Client: The target is a bacterial winged helix-turn-helix transcriptional regulator: MRSFDIRLDTTFGALADPTRRAILAQLALGEATVMDIARPFAMSQPAVSRHLKVLEGAGLIVRRIEGTKRPCRLVPGALDAVDDWLRQLRAGLEANYDRLDALLAAPRPN

The starting design is a 90-residue minibinder: MSLLERLYEARRYVEEGDEEAVRRLMKEIADSSEPVGDNQQAYKLLRAGLTIGENLRKKGLRPLRILGFFINEAISAVEAAEARRAARRR

A model of the two together, with the target as the first chain:
């Protein structure tokens, strides 16, 4: 699979669910096991695992083995493509606003 | 006050940095939830945020940012539910 093109699409797909966004917010605070995630959301471990598979498939999280535990963590930089995309979009909008602001600051009749 | 108005009030407390008011209002809203209805996702998000926030406090960490995140997600869920209700009435 071509990783870059699929990652942007897959990342937006993974982010299009409020539970998955909330799980990512929790993981931004530190590593967590499936049980650590399931408890605050009052979800079964299988339901959490399904969300984690989507996040892992998008490259947003990884799991590791620590004894009998499998903590999840965010992948550093995994959201850079989305962030870059948003920054480019905003830069275009800000350039248009700057042109409009210059027009509106010109003297004109009231 | 509507659920959305109360959530906006909670967001104002986040912007003011008033963590105790945020926690108090989130709990009041979550405790007022009905067992069935269009806003169950929003209530679940508020309860999750409160639990995660309490875990941070037990570790000596400040929960205000994460509470704000969950309030914003709850607002989005309520707005989506209202849009669906409006579409059904048309």
């Amino acid at each position: 699979m071509r990783s870059f093109d699929i990652r942007l699409d897959t990342t937006f797909g993974a982010l299009a669910d409020p539970t998955r966004r909330a799980i990512l917010a929790q993981l931004a605070l530190g590593e967590a096991t499936v049980m650590d995630i399931a408890r605050p959301f009052a979800m079964s471990q299988p339901a959490v695992s399904r969300h984690l598979k989507v996040l892992e498939g998008a490259g947003l999280i990884v799991r590791r083995i620590e004894g009998t535990k499998r903590p999840c963590r965010l992948v550093p930089g995994a959201l850079d493509a989305v962030d870059d995309w948003l920054r480019q979009l905003r830069a275009g909008l800000e350039a248009n606003y700057d042109r409009l602001d210059a027009l509106l600051a010109a003297p004109r009749p009231n | 006050m509507s659920l959305l108005e109360r959530l906006y009030e909670a967001r104002r407390y986040v912007e003011e940095g008033d963590e105790e008011a945020v926690r108090r209002l989130m709990k009041e809203i979550a405790d007022s939830s009905e067992p069935v209805g269009d806003n169950q996702q929003a209530y679940k998000l508020l309860r999750a945020g409160l639990t995660i926030g309490e875990n941070l406090r037990k570790k000596g960490l400040r929960p205000l940012r994460i509470l704000g995140f969950f309030i914003n997600e709850a607002i989005s869920a309520v707005e989506a539910a209202e849009a669906r209700r409006a579409a059904r009435r048309r």

How does it sit?

Consultant: All structures and shifts in binding here are computed, not measured. The binder uses its third and fourth helices. On helix 3, Q41 rests against target P18; A48, T51 and I52 cover target Q26, P40 and F41; and L56 meets target L29. On helix 4, I66, F69 and F70 lie across target R21, A22, A25, L29 and F41, while E73 forms a salt bridge with target R21.

Client: What does E73D do to the binder?

Consultant: E73D is strongly disfavored by the calculation, so the starting design remains the incumbent. Aspartate keeps the charge but is one carbon shorter, and may not reach target R21. The variant has no reliable placement, so that is only an inference.

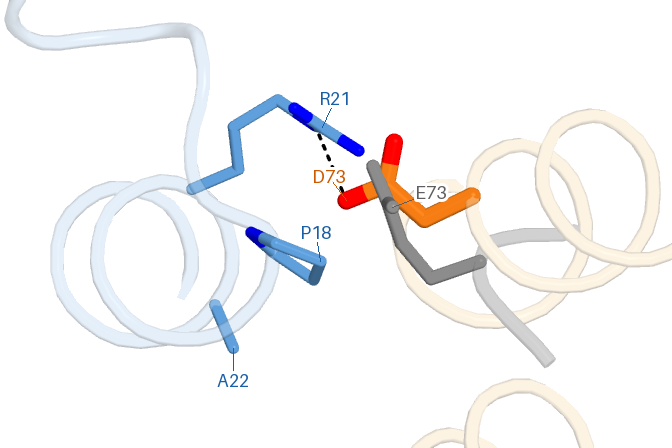
E73D near target P18, R21 and A22, with the old side chain gray, the new one orange and target residues blue. Only one of the repeated predictions is pictured each time, with dashes for its possible hydrogen bonds; a bond that most other predictions lack is treated as absent in the text.

Client: And R47M with E73W?

Consultant: That pair ranks far worse, and no dependable binding mode emerges. Binder R47 has no consistent target contact, whereas tryptophan at 73 cannot replace the salt bridge to target R21. That loss is a plausible cause, though the changes are not separated.

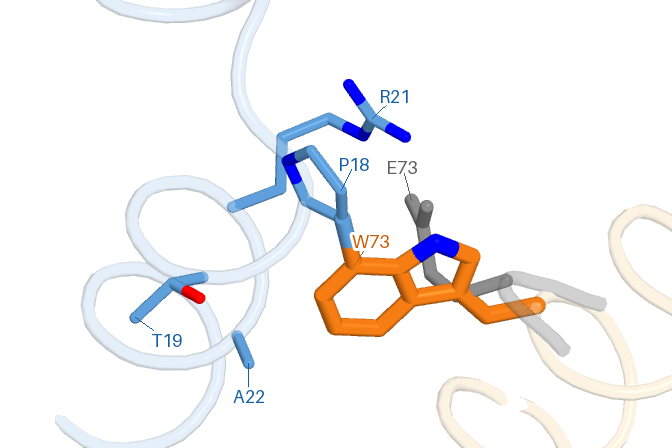
E73W beside target P18, T19, R21 and A22.

Client: How does L56E fare?

Consultant: Predicted binding is improved, and L56E enters the incumbent. Both leucine and glutamate lie against target L29, so the contacts do not explain the gain. Possibly glutamate's carbon stem preserves the packing while its charged tip suits the solvent.

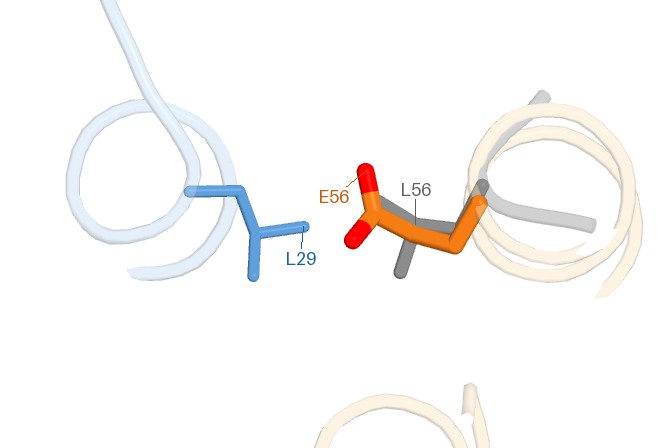
L56E next to target L29.

Client: What about K44I with F69Y?

Consultant: Together they rank worse and are dropped. Binder position 44 goes from no regular contact to grazing target F41. The tyrosine adds a hydrogen bond to the backbone of target R21 but leaves target A22, and binder E73 stops packing against that arginine. The new bond may not repay the lost packing, but either change could be responsible.

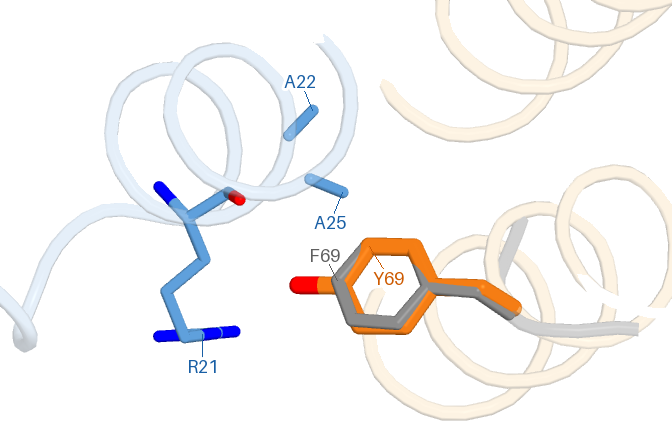
F69Y with target R21, A22 and A25.

Client: And L45I?

Consultant: L45I is predicted to be beneficial and is carried forward. On helix 3, leucine only brushes target P18 and A22, while isoleucine, branched nearer the backbone, settles against the proline. Binder S76 gains a hydrogen bond to target R21, and binder A77 reaches target P18. Binder I52 and F69 lose some packing, suggesting that the interface reseats.

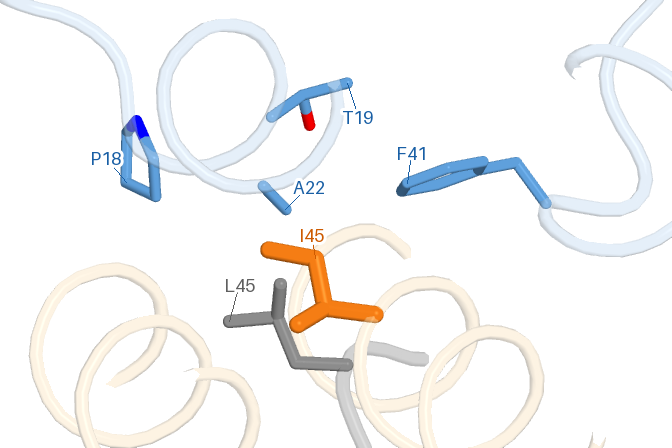
L45I among target P18, T19, A22 and F41.

Client: What happens with Q41E?

Consultant: Q41E reduces predicted binding. In the incumbent, the glutamine hydrogen-bonds to target D17 and T19 and rests on target P18. Glutamate still bonds to the threonine but puts a negative charge near the aspartate, which probably repels it.

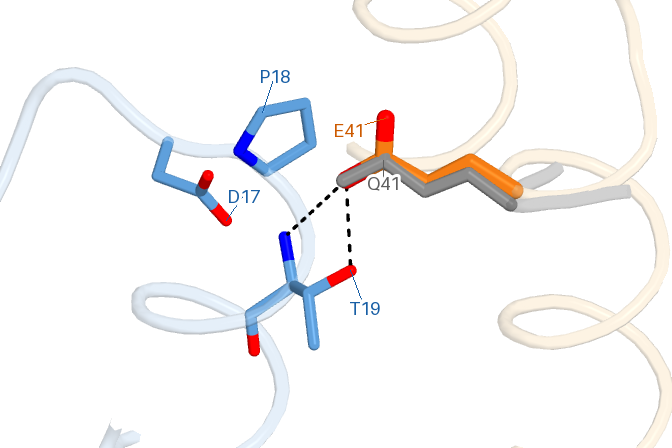
Q41E near target D17, P18 and T19.

Client: How about A30L with L67M?

Consultant: The calculation favors this variant, and both changes join the incumbent. Neither position 30 on helix 2 nor 67 on helix 4 consistently touches the target, before or after. An effect on the binder's own packing is conceivable, but the contacts give no explanation, and neither change can be credited alone.

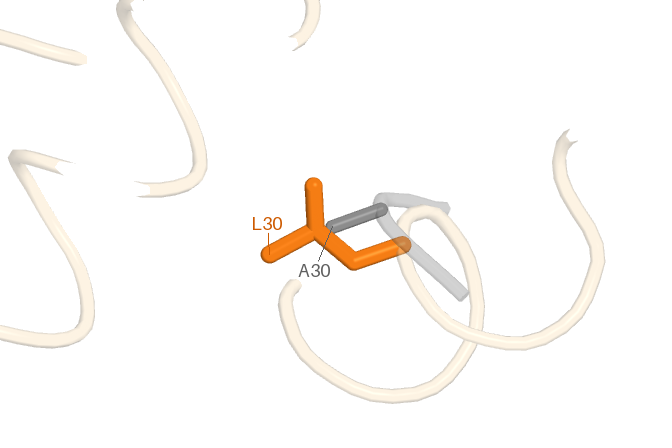
A30L, with no target residue close enough to be drawn.

Client: What if position 45 reverts, with I45L?

Consultant: I45L ranks far worse, so isoleucine stays. It now nestles against target P18 and T19, whereas leucine merely skims target P18 and A22. Hydrogen bonds also vanish from binder Q41 to target D17, and from binder K44 and A48 to the backbones of target A42 and P40. Side-chain shape here seems to seat much of helix 3.

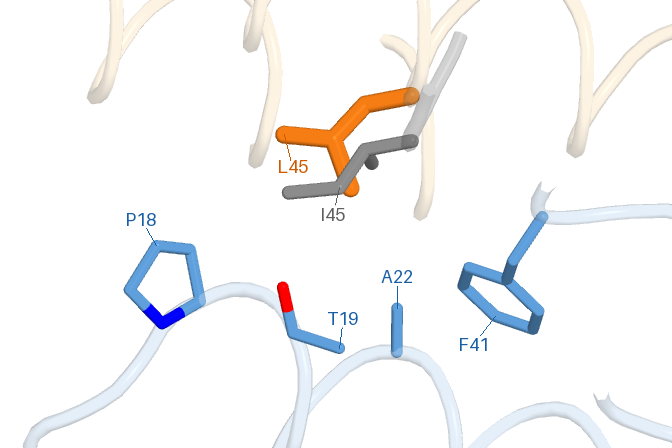
I45L among target P18, T19, A22 and F41.

Client: And F70M?

Consultant: Predicted binding is essentially unchanged, and the incumbent keeps F70. Methionine retains the contact with target A22 but loses target F41, while binder I45 picks up target A22. The aromatic ring appears dispensable when another hydrophobic side chain takes its place.

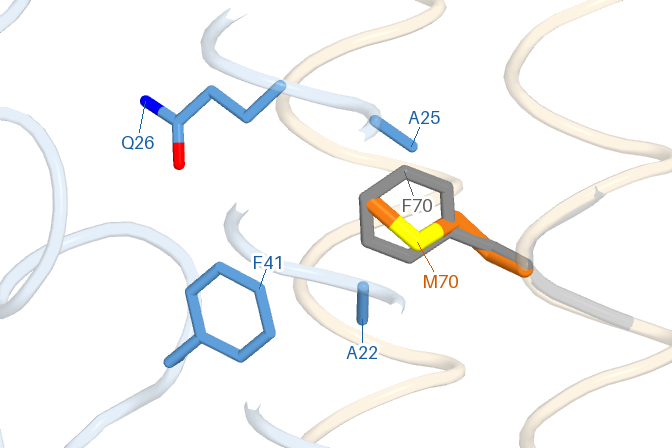
F70M beside target A22, A25, Q26 and F41.

Client: What of Q41V with R47L?

Consultant: They are predicted to be strongly deleterious. Valine cannot make glutamine's hydrogen bonds to target D17 and T19, and hardly reaches the threonine. Binder position 47 only grazes target P40 and A42 either way, so Q41V is the likelier cause, though it is not isolated.

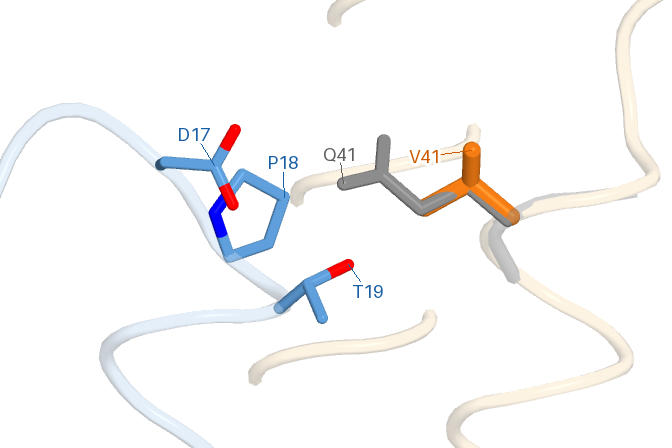
Q41V near target D17, P18 and T19.

Client: How does I45Y do?

Consultant: The calculation heavily disfavors I45Y. No trustworthy arrangement of the complex results, so the new contacts are unknown. Tyrosine is presumably too bulky for the space isoleucine fills against target P18 and T19.

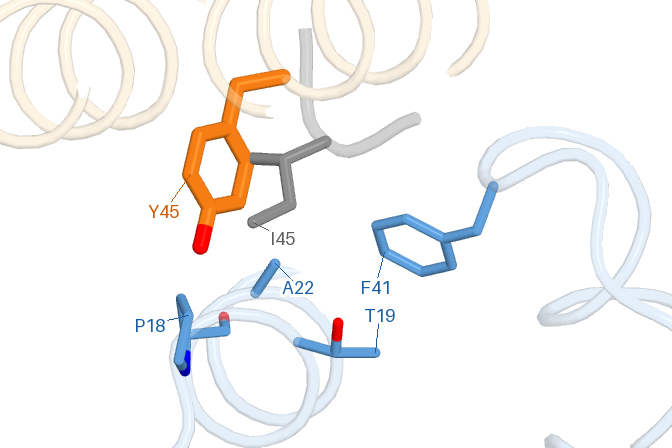
I45Y with target P18, T19, A22 and F41.

Client: And Q41L by itself?

Consultant: With Q41L, predicted binding is greatly reduced. Leucine is close to glutamine in size but lacks the amide, so the bonds to target D17 and T19 give way to glancing contact with target P18 and T19. Binder I45 also comes off the threonine. This patch apparently needs a polar partner.

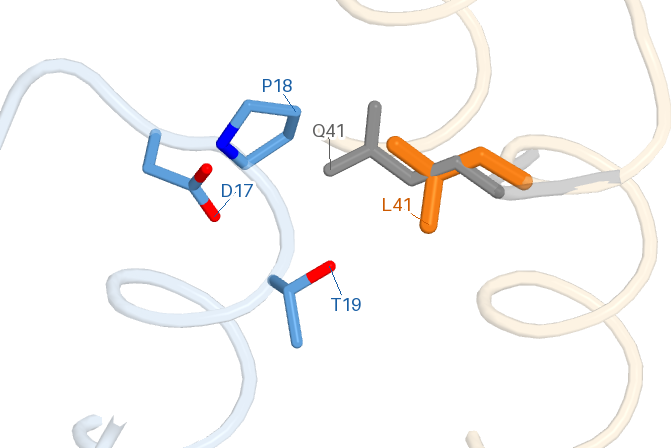
Q41L beside target D17, P18 and T19.

Client: What does I45V give?

Consultant: I45V ranks much worse. Valine shares isoleucine's branching but is a carbon smaller, and it keeps no stable hold on the target. Binder Q41, K44 and S76 lose their hydrogen bonds to target D17, A42 and R21, respectively. Branching alone seems insufficient without the reach.

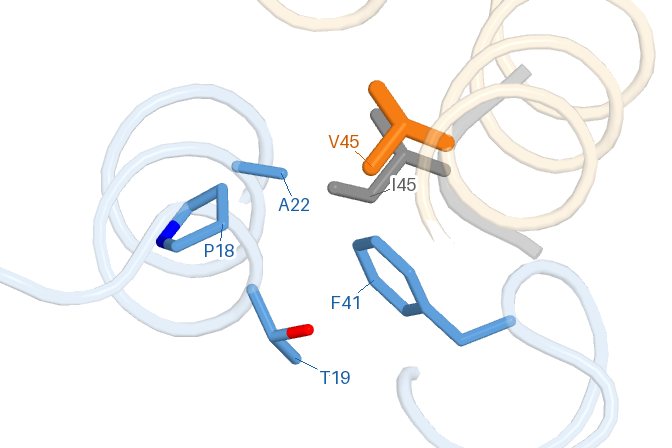
I45V among target P18, T19, A22 and F41.

Client: What about K44N with A77Y?

Consultant: This combination is strongly disfavored by the calculation. Lysine hydrogen-bonds to the backbone of target A42; the shorter asparagine lies against target F41 instead. Tyrosine at 77 meets target P18 as alanine does, but binder Q41 loses its packing on that proline. Lost reach, crowding or both may be at work.

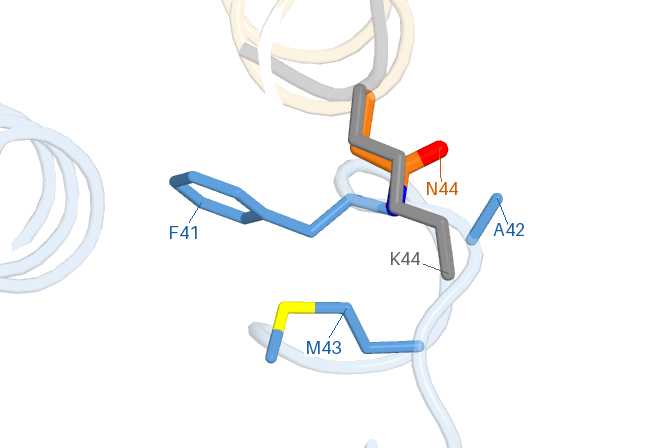
K44N near target F41, A42 and M43.

Client: And I66A?

Consultant: I66A is predicted to be deleterious. The isoleucine on helix 4 covers target A25 and L29, and alanine appears too short to reach them. New contacts from binder I45 to target A22 and binder F70 to target A25 seemingly do not compensate.

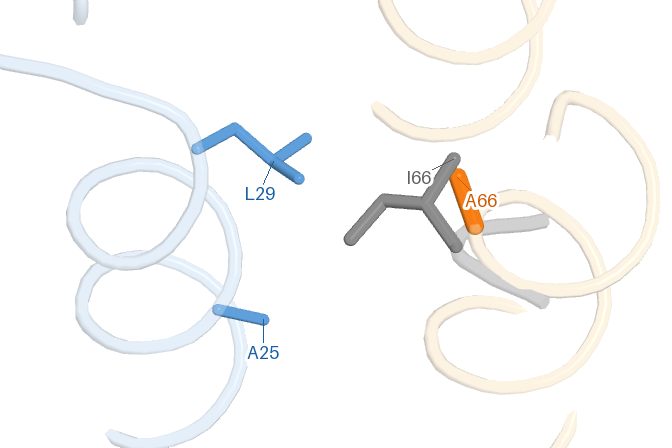
I66A beside target A25 and L29.

Client: How does I66W compare?

Consultant: I66W ranks far worse than the incumbent. Tryptophan keeps target A25 and L29 and adds target A28. Binder I45 and F70 gain the same contacts as with alanine, but F70 also loses target F41. The large ring may displace its neighbors, so touching more of the target need not mean fitting better.

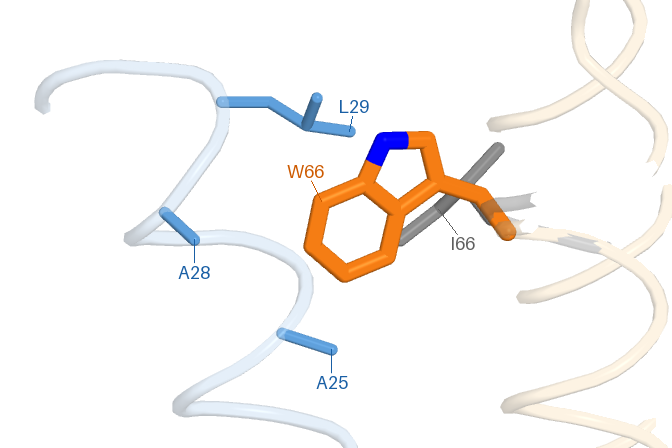
I66W with target A25, A28 and L29.

Client: Which design is best overall?

Consultant: The incumbent carrying A30L, L45I, L56E and L67M ranks far better than the start, and its interface is predicted with confidence. Its sequence is: MSLLERLYEARRYVEEGDEEAVRRLMKEILDSSEPVGDNQQAYKILRAGLTIGENERKKGLRPLRIMGFFINEAISAVEAAEARRAARRR

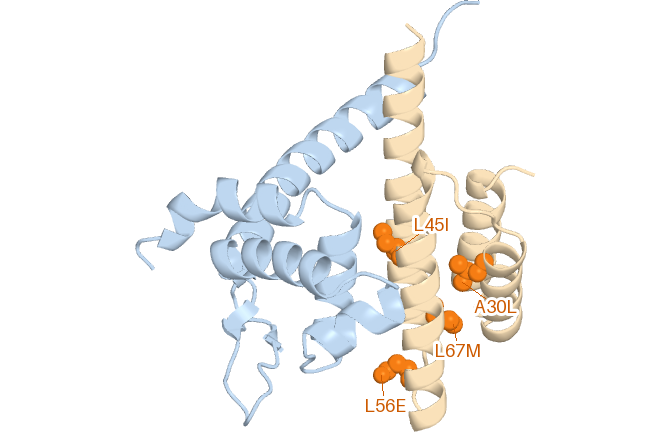
The final complex, with the target pale blue, the binder pale orange and side chains that differ from the start as orange spheres.

Client: What does this target want from a binder?

Consultant: Around target D17, P18 and T19, the predictions favor a neutral, hydrogen-bonding glutamine at binder position 41 and isoleucine at 45. They disfavor acidic or hydrophobic replacements at 41, and leucine, valine or tyrosine at 45. Opposite target R21, they favor the length and charge of glutamate at 73, accompanied by a hydrogen bond from binder S76.

Against target A25 and L29, the calculation prefers a medium hydrophobic side chain at 66 to a tiny or very large one, and glutamate to leucine at 56. Position 70 accepts phenylalanine or methionine. Binder K44, A48 and T51 hold the target's P40 to A42 stretch in the model. Keeping binder K44, F69 and A77 is prudent, although the evidence comes only from paired changes, as it does for the predicted benefit of L30 and M67 outside the contact surface.